Q: The only cysteine in the plasmid stabilization system protein from Acinetobacter sits in a strand, at a site built from strands, helices and loops. That protein is our target, and the binder is an antibody Fv.

Target sequence: MKVIFTKQAENDLEQIADFIALDNPIRALSFIKELEQKSLAIADMPKAFPIVSELPELNIRRRVYQNYSIFFCIEVEGIFIVRILNSTMNYTALFES

Starting binder: VH: EVQLVESGGGLVQPGGSLRLSCAASGFTFKFYTMHWVRQAPGKGLEWVASIEVFDGDTSYADSVKGRFTISADTSKNTAYLQMNSLRAEDTAVYYCARETNSYDVGGRNEYFDYWGQGTLVTVSS VL: DIQMTQSPSSLSASVGDRVTITCRASQSISSYLAWYQQKPGKAPKLLIYSASSLQSGVPSRFSGSRSGTDFTLTISSLQPEDFATYYCQQYKSLPLTFGQGTKVEIK

How should I read what follows?

A: Structures and binding effects alike are computed in silico, not measured. HC and LC are the binder's heavy and light chains, numbered sequentially rather than by an antibody scheme. Each variant is built on and compared with the incumbent, the best design so far. The starting design has no reliable pose.

Q: Would HC Thr28His/Tyr32Asn, in CDR-H1, outcompete the starting design?

A: No, it is predicted to lose. Neither design settles into a credible pose, so contacts cannot explain the difference.

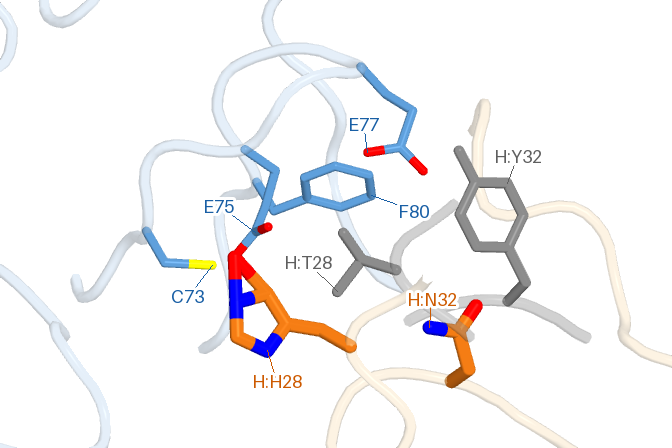
HC Thr28His/Tyr32Asn near target Glu75, Glu77 and Phe80, with old side chains gray, new ones orange and target residues blue. Each close-up shows one of several predicted models, with close polar atoms joined by dashes; some don't hold up in repeat predictions, and the text doesn't count them.

Q: Does HC Tyr103Glu, in CDR-H3, leave binding intact?

A: Yes, and it improves predicted binding. A defined pose emerges, with the glutamate forming a salt bridge to target Lys2. That charge pair, which tyrosine cannot offer, may anchor the loop. This becomes the incumbent.

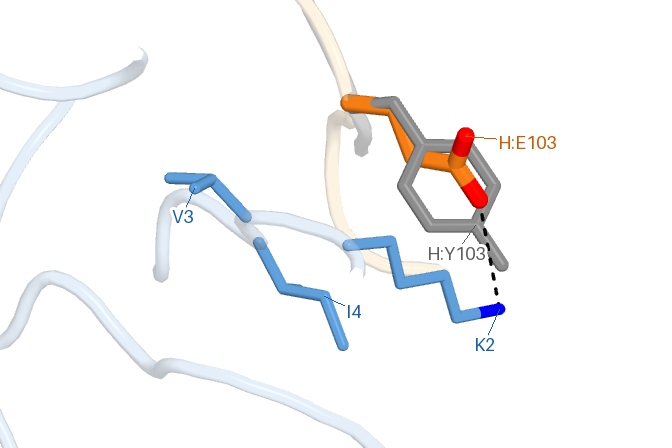
HC Tyr103Glu beside target Lys2, Val3 and Ile4.

Q: Up, down or flat: how does HC Thr28Arg affect binding?

A: Down, in the prediction. The threonine rests against target Glu75 and Phe80 and hydrogen-bonds to Glu77 through both backbone and side chain. Arginine might seem suited to those acids, but the pose becomes uncertain, suggesting that compact fit matters more here than charge.

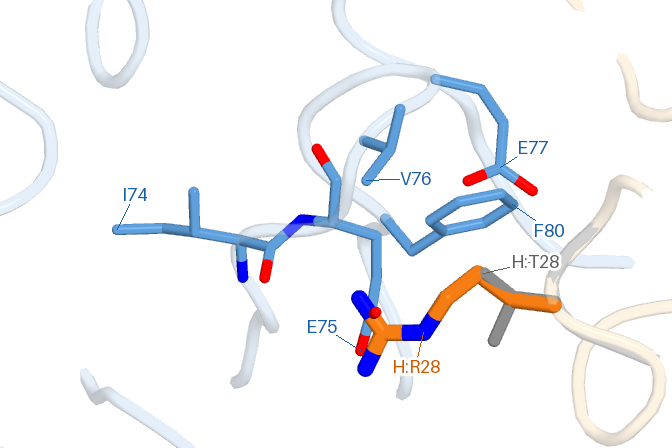
HC Thr28Arg, laid onto the earlier design's pose, near target Glu75, Glu77 and Phe80.

Q: Should HC Phe54Gly, in CDR-H2, bind worse than the incumbent?

A: No, it is expected to bind about the same. The ring lies against target Val82 and Phe95, while glycine makes no lasting contact. HC Thr28 also leaves target Phe80, and HC Ser102 loses its hydrogen bond to target Glu10, but HC Glu103 gains packing against target Lys2. The ring seems dispensable here, though a tie leaves the incumbent in place.

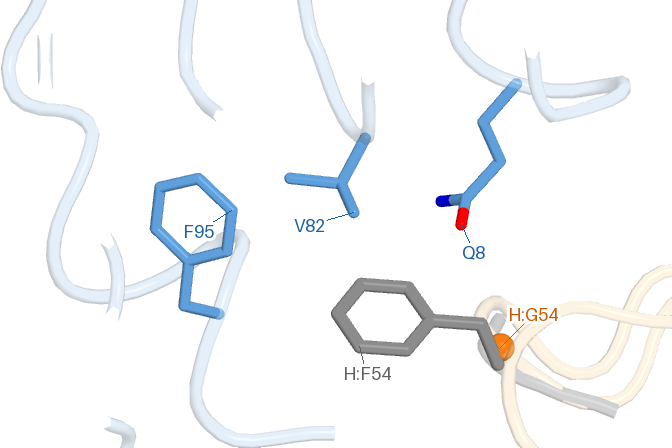
HC Phe54Gly near target Val82 and Phe95.

Q: Does HC Ser102Val hold the target more tightly?

A: Seemingly not; its predicted grip loosens greatly. This CDR-H3 serine makes a backbone-to-backbone hydrogen bond with target Phe5, in a strand, and also bonds to Glu10. With valine, no dependable pose remains. A branched side chain may crowd that close backbone approach.

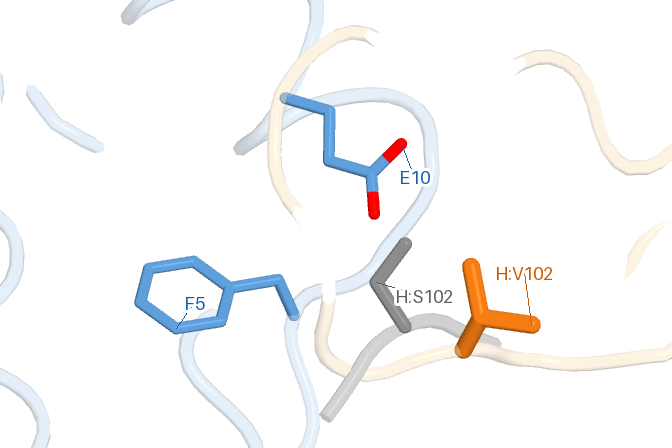
HC Ser102Val beside target Phe5 and Glu10.

Q: Would HC Asp104Thr outcompete the incumbent?

A: Yes, it is predicted to, and it is carried forward. Both residues only graze target Phe5, Glu10 and Glu36, so the benefit may come from removing a negative charge near two glutamates. Elsewhere, HC Glu99 gains packing against target Lys7, while HC Ser102 gives up its bond to target Glu10.

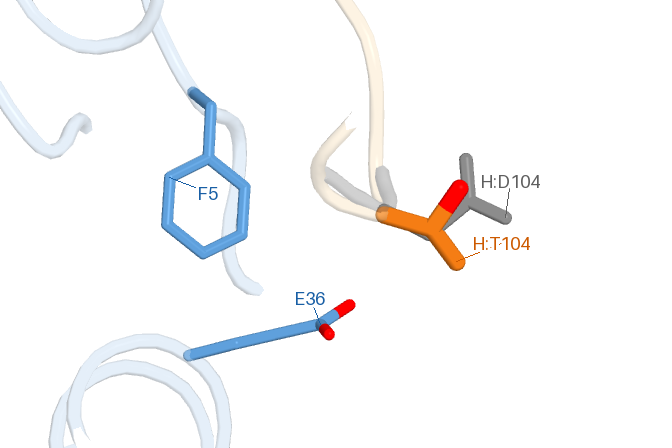
HC Asp104Thr near target Phe5 and Glu36.

Q: Does HC Phe31Ile/Phe54Met leave binding intact?

A: No, it severely impairs modelled binding, and the pose is no longer trustworthy. HC Phe31 spreads across target Thr6, Cys73, Glu75, Phe80 and Val82, while HC Phe54 meets target Val82 and Phe95. Since the latter ring proved expendable earlier, HC Phe31 is the likelier loss, but the mutations are not separated.

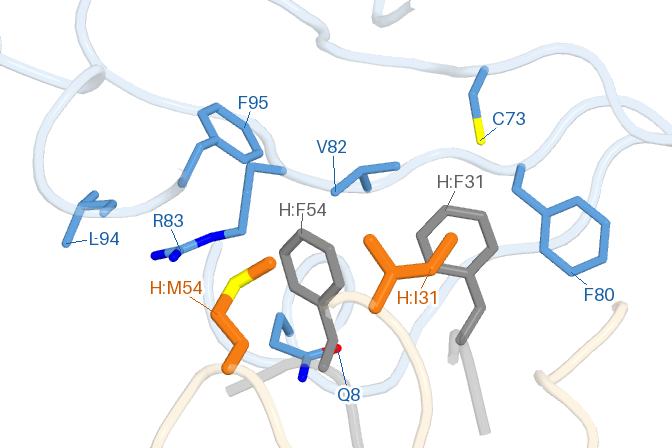
HC Phe31Ile/Phe54Met near target Cys73, Phe80, Val82 and Phe95.

Q: Which way does HC Phe54Tyr/Val105Pro move binding: up, down or flat?

A: Down, as computed. Tyrosine keeps the contacts with target Val82 and Phe95. Proline still meets target Phe5 and Glu36, but loses the valine's packing against Leu13 and its backbone hydrogen bond to Glu36. Proline has no amide hydrogen to donate, which could explain the drop, though the tyrosine may contribute.

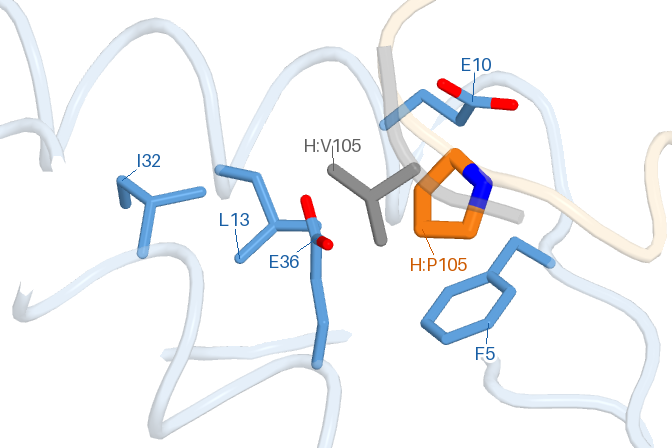
HC Val105Pro beside target Phe5, Leu13 and Glu36.

Q: In deciding what to keep, should I expect HC Phe31Met/Tyr32Arg to bind worse?

A: Yes, far worse by prediction. Methionine retains only target Glu75 and Phe80 from the phenylalanine's broad patch, and arginine loses the tyrosine's contact with target Phe80. HC Val105 also loses its backbone bond to target Glu36, among other shifts. New contacts, including a salt bridge from HC Lys30 to target Glu75, do not compensate. This face appears to prefer aromatic rings.

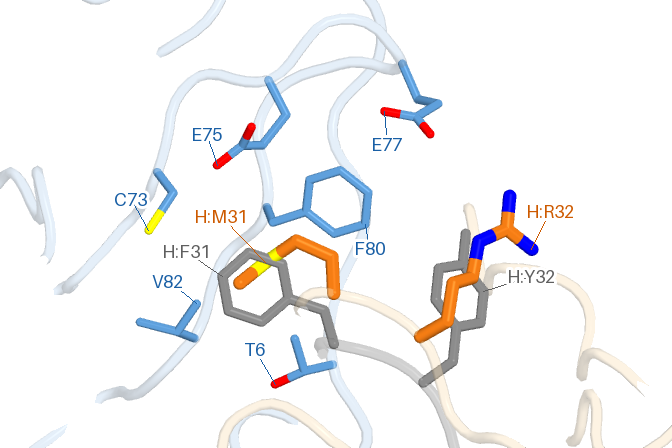
HC Phe31Met/Tyr32Arg near target Cys73, Glu75, Phe80 and Val82.

Q: Does HC Glu103Asn tighten the hold on the target?

A: Seemingly not; the modelled hold is much weaker. The salt bridge and packing with target Lys2 disappear, and the shorter, neutral asparagine merely brushes Val3 and Phe5. HC Glu99 also loses its packing against target Lys7. Polarity alone appears insufficient.

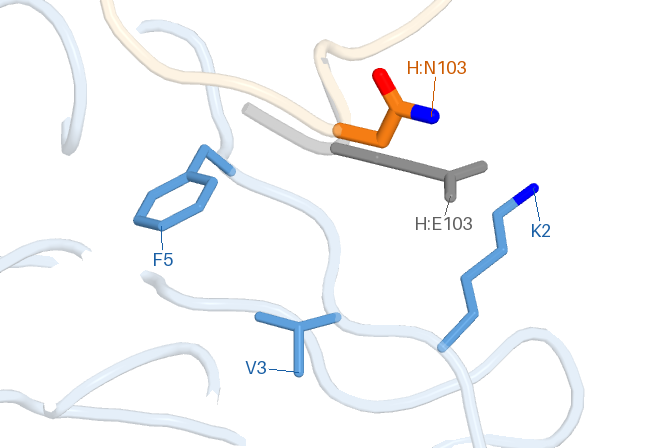
HC Glu103Asn near target Lys2, Val3 and Phe5.

Q: Could HC Ser102Ile outcompete the incumbent?

A: No, it is predicted to lose heavily. The serine's backbone pairs with target Phe5, whereas isoleucine, like valine, yields no convincing pose. The incumbent already does without the serine's bond to target Glu10, so bulk or branching is the likelier problem.

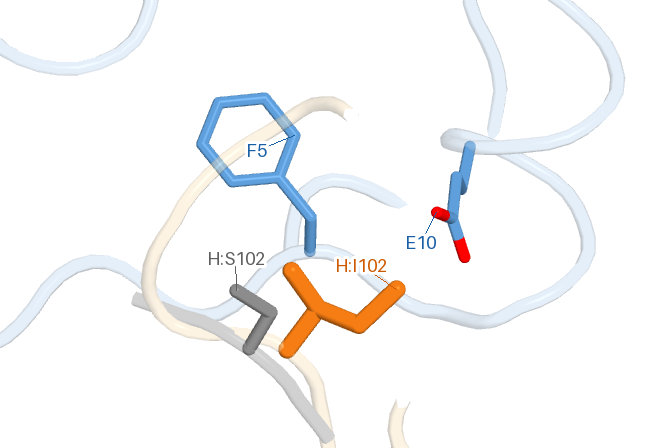
HC Ser102Ile beside target Phe5 and Glu10.

Q: Does binding stay intact with HC Glu52Gln/Asp55Met, in CDR-H2?

A: Yes, and predicted binding improves greatly, making this the incumbent. Glutamine lies against target Lys7 just as glutamate does. Where aspartate only skims target Gln8, methionine packs against both Gln8 and Phe95. HC Lys30 gains a salt bridge to target Glu75, and HC Tyr32 gains packing and a hydrogen bond with target Glu77, although HC Phe31 leaves target Thr6. A flexible nonpolar chain plausibly suits target Phe95, but neither mutation can take sole credit.

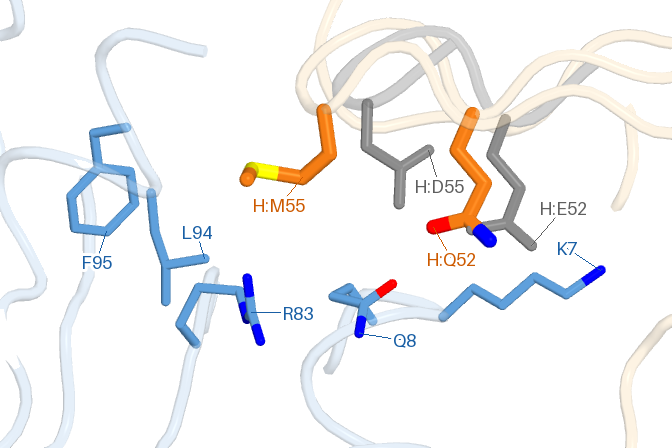
HC Glu52Gln/Asp55Met near target Lys7, Gln8 and Phe95.

Q: Up, down or flat for HC Met55Tyr/Glu103Tyr?

A: Sharply down, in the prediction. HC Tyr55 gives up target Phe95, but hydrogen-bonds to Thr6 and the Val82 backbone and packs against Gln8 and Arg83. HC Tyr103 forfeits the target Lys2 salt bridge and hardly reaches Phe5. HC Phe54 also loses contact with target Ile60. The broken salt bridge could account for the fall, so tyrosine at HC position 55 cannot be judged alone.

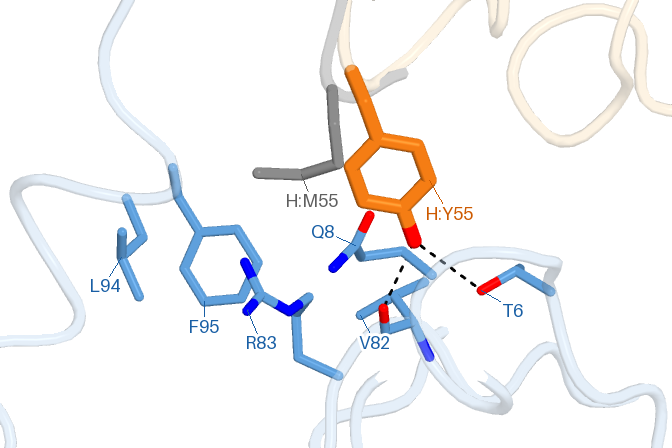
HC Met55Tyr near target Thr6, Gln8, Val82, Arg83 and Phe95.

Q: Should HC Glu103Asp/Gly106Val bind worse than the incumbent?

A: Yes, it is expected to bind much worse. Aspartate keeps the charge but loses target Lys2, perhaps because it is one carbon shorter. Valine loses the glycine's backbone hydrogen bond to target Glu10. The backbone bond from HC Val105 to target Glu36 goes too, as does HC Glu110's packing against target Lys7. Either mutation could be unsettling the loop.

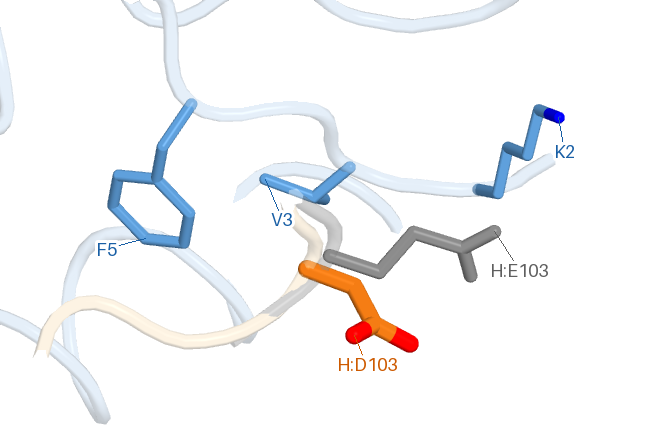
HC Glu103Asp near target Lys2, Val3 and Phe5.

Q: Does HC Lys30Asn/Thr33Trp grip the target more tightly?

A: Seemingly not; the computed grip is far looser, with no well-defined pose. Asparagine cannot reproduce the lysine's salt bridge to target Glu75, and tryptophan adds considerable bulk where threonine just brushes target Lys7. Lost charge, crowding or both could be responsible.

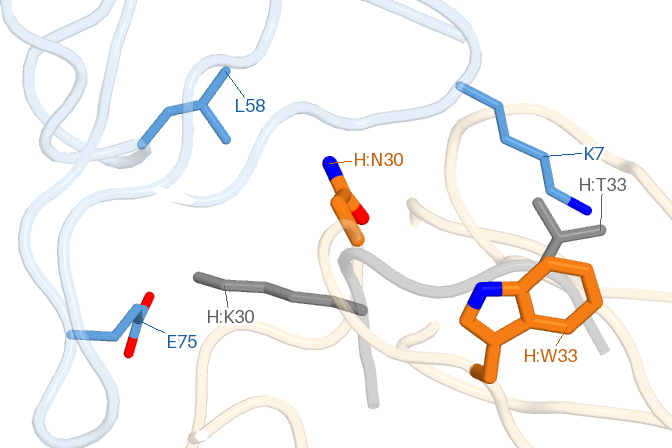
HC Lys30Asn/Thr33Trp near target Lys7, Leu58 and Glu75.

Q: Would HC Glu103Leu win against the incumbent?

A: No, it is predicted to lose. Leucine trades the salt bridge for faint contacts with target Lys2, Val3, Ile4, Phe5 and Leu40. HC Ser102 regains its bond to target Glu10, but HC Lys30 and Tyr32 let go of target Glu75 and Glu77. A nonpolar side chain apparently cannot replace the charge pair.

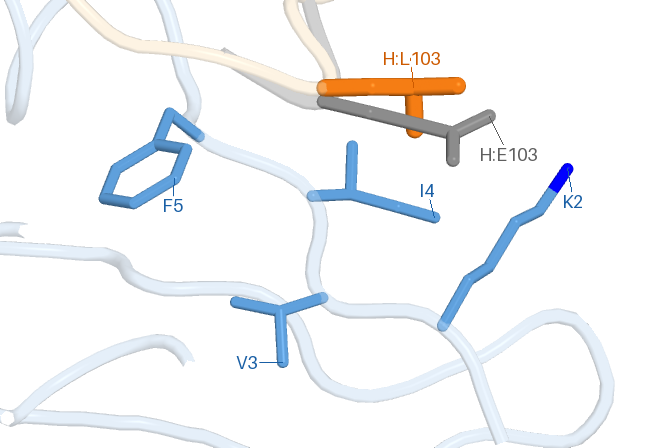
HC Glu103Leu beside target Lys2, Val3, Ile4 and Phe5.

Q: Does HC Thr28Pro leave binding intact?

A: No, predicted binding suffers badly. Proline still packs against target Glu75 and Phe80, but with no hydroxyl or amide hydrogen it loses both bonds to Glu77. HC Lys30 and Tyr32 also lose their holds on target Glu75 and Glu77, suggesting that the threonine helps position CDR-H1.

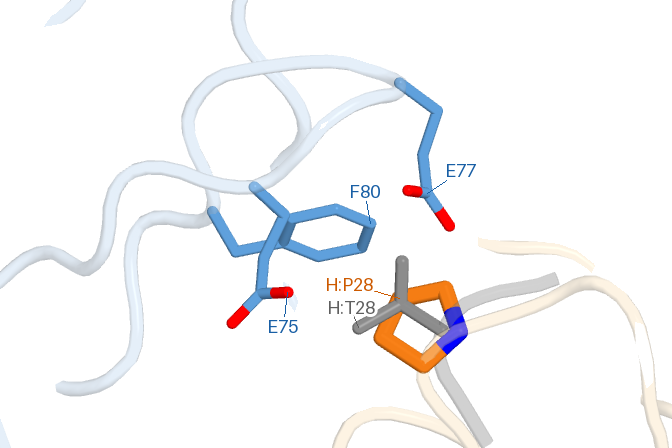
HC Thr28Pro beside target Glu75, Glu77 and Phe80.

Q: Does HC Tyr32Gln/Met55Leu send binding up, down or leave it flat?

A: Well down, as modelled. Glutamine loses the tyrosine's contacts with target Glu77 and scarcely meets Phe80. Leucine keeps target Gln8 but misses Phe95. HC Lys30 and Phe31 also release target Glu75, and HC Phe54 leaves target Ile60, despite new hydrogen bonds from HC Ser102 and Asn109 to target Glu10 and Lys7, respectively. Both replacements may lack reach, but their shares are unknown.

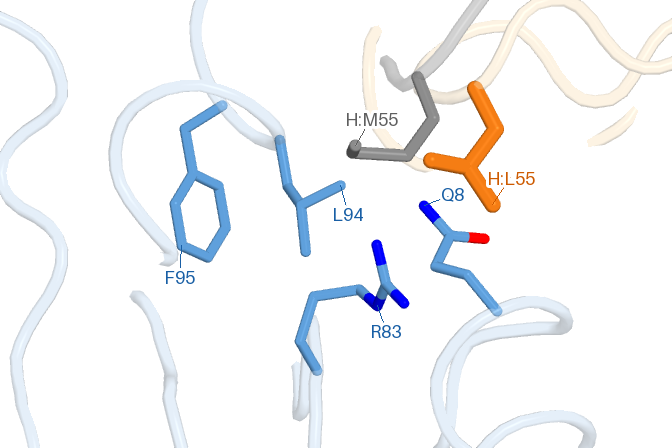
HC Met55Leu near target Gln8 and Phe95.

Q: Which design is best overall?

A: The one carrying HC Glu52Gln/Asp55Met/Tyr103Glu/Asp104Thr. It is predicted to bind far better than the start, with a confidently modelled interface formed by the three HC loops and an unchanged LC.

Final design: VH: EVQLVESGGGLVQPGGSLRLSCAASGFTFKFYTMHWVRQAPGKGLEWVASIQVFMGDTSYADSVKGRFTISADTSKNTAYLQMNSLRAEDTAVYYCARETNSETVGGRNEYFDYWGQGTLVTVSS VL: DIQMTQSPSSLSASVGDRVTITCRASQSISSYLAWYQQKPGKAPKLLIYSASSLQSGVPSRFSGSRSGTDFTLTISSLQPEDFATYYCQQYKSLPLTFGQGTKVEIK

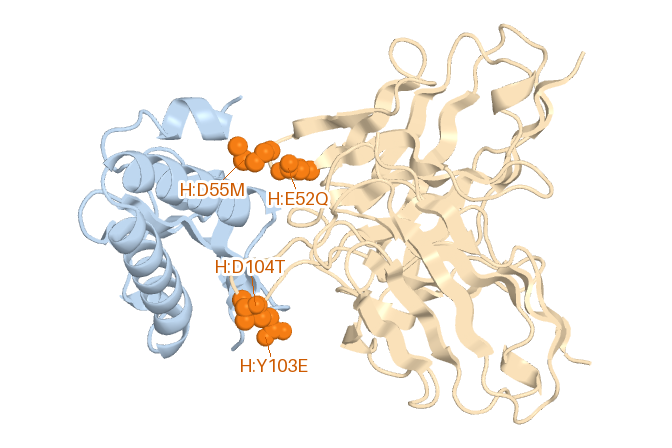
The whole final complex, with the target pale blue, the binder pale orange and side chains that differ from the start as orange spheres.

Q: What does this target want from a binder?

A: In CDR-H3, the predictions favor glutamate at HC position 103 to pair with target Lys2, while HC Glu99 and Glu110 form salt bridges with target Lys7. They favor a small serine at HC 102 and neutral threonine over aspartate at HC 104. HC Val105 and Gly106 supply backbone bonds to target Glu36 and Glu10.

In CDR-H1, they favor HC Thr28 for hydrogen bonding to target Glu77. Paired mutations also support keeping HC Lys30 opposite target Glu75, and aromatic HC Phe31 and Tyr32 over the patch around target Phe80. In CDR-H2, they favor HC Gln52 together with Met55, which reaches target Phe95; the ring of HC Phe54 seems less important.

They argue against branched side chains at HC 102, shorter or uncharged ones at HC 103, and arginine or proline at HC 28. More tentatively, they disfavor proline at HC 105 and removing the CDR-H1 rings.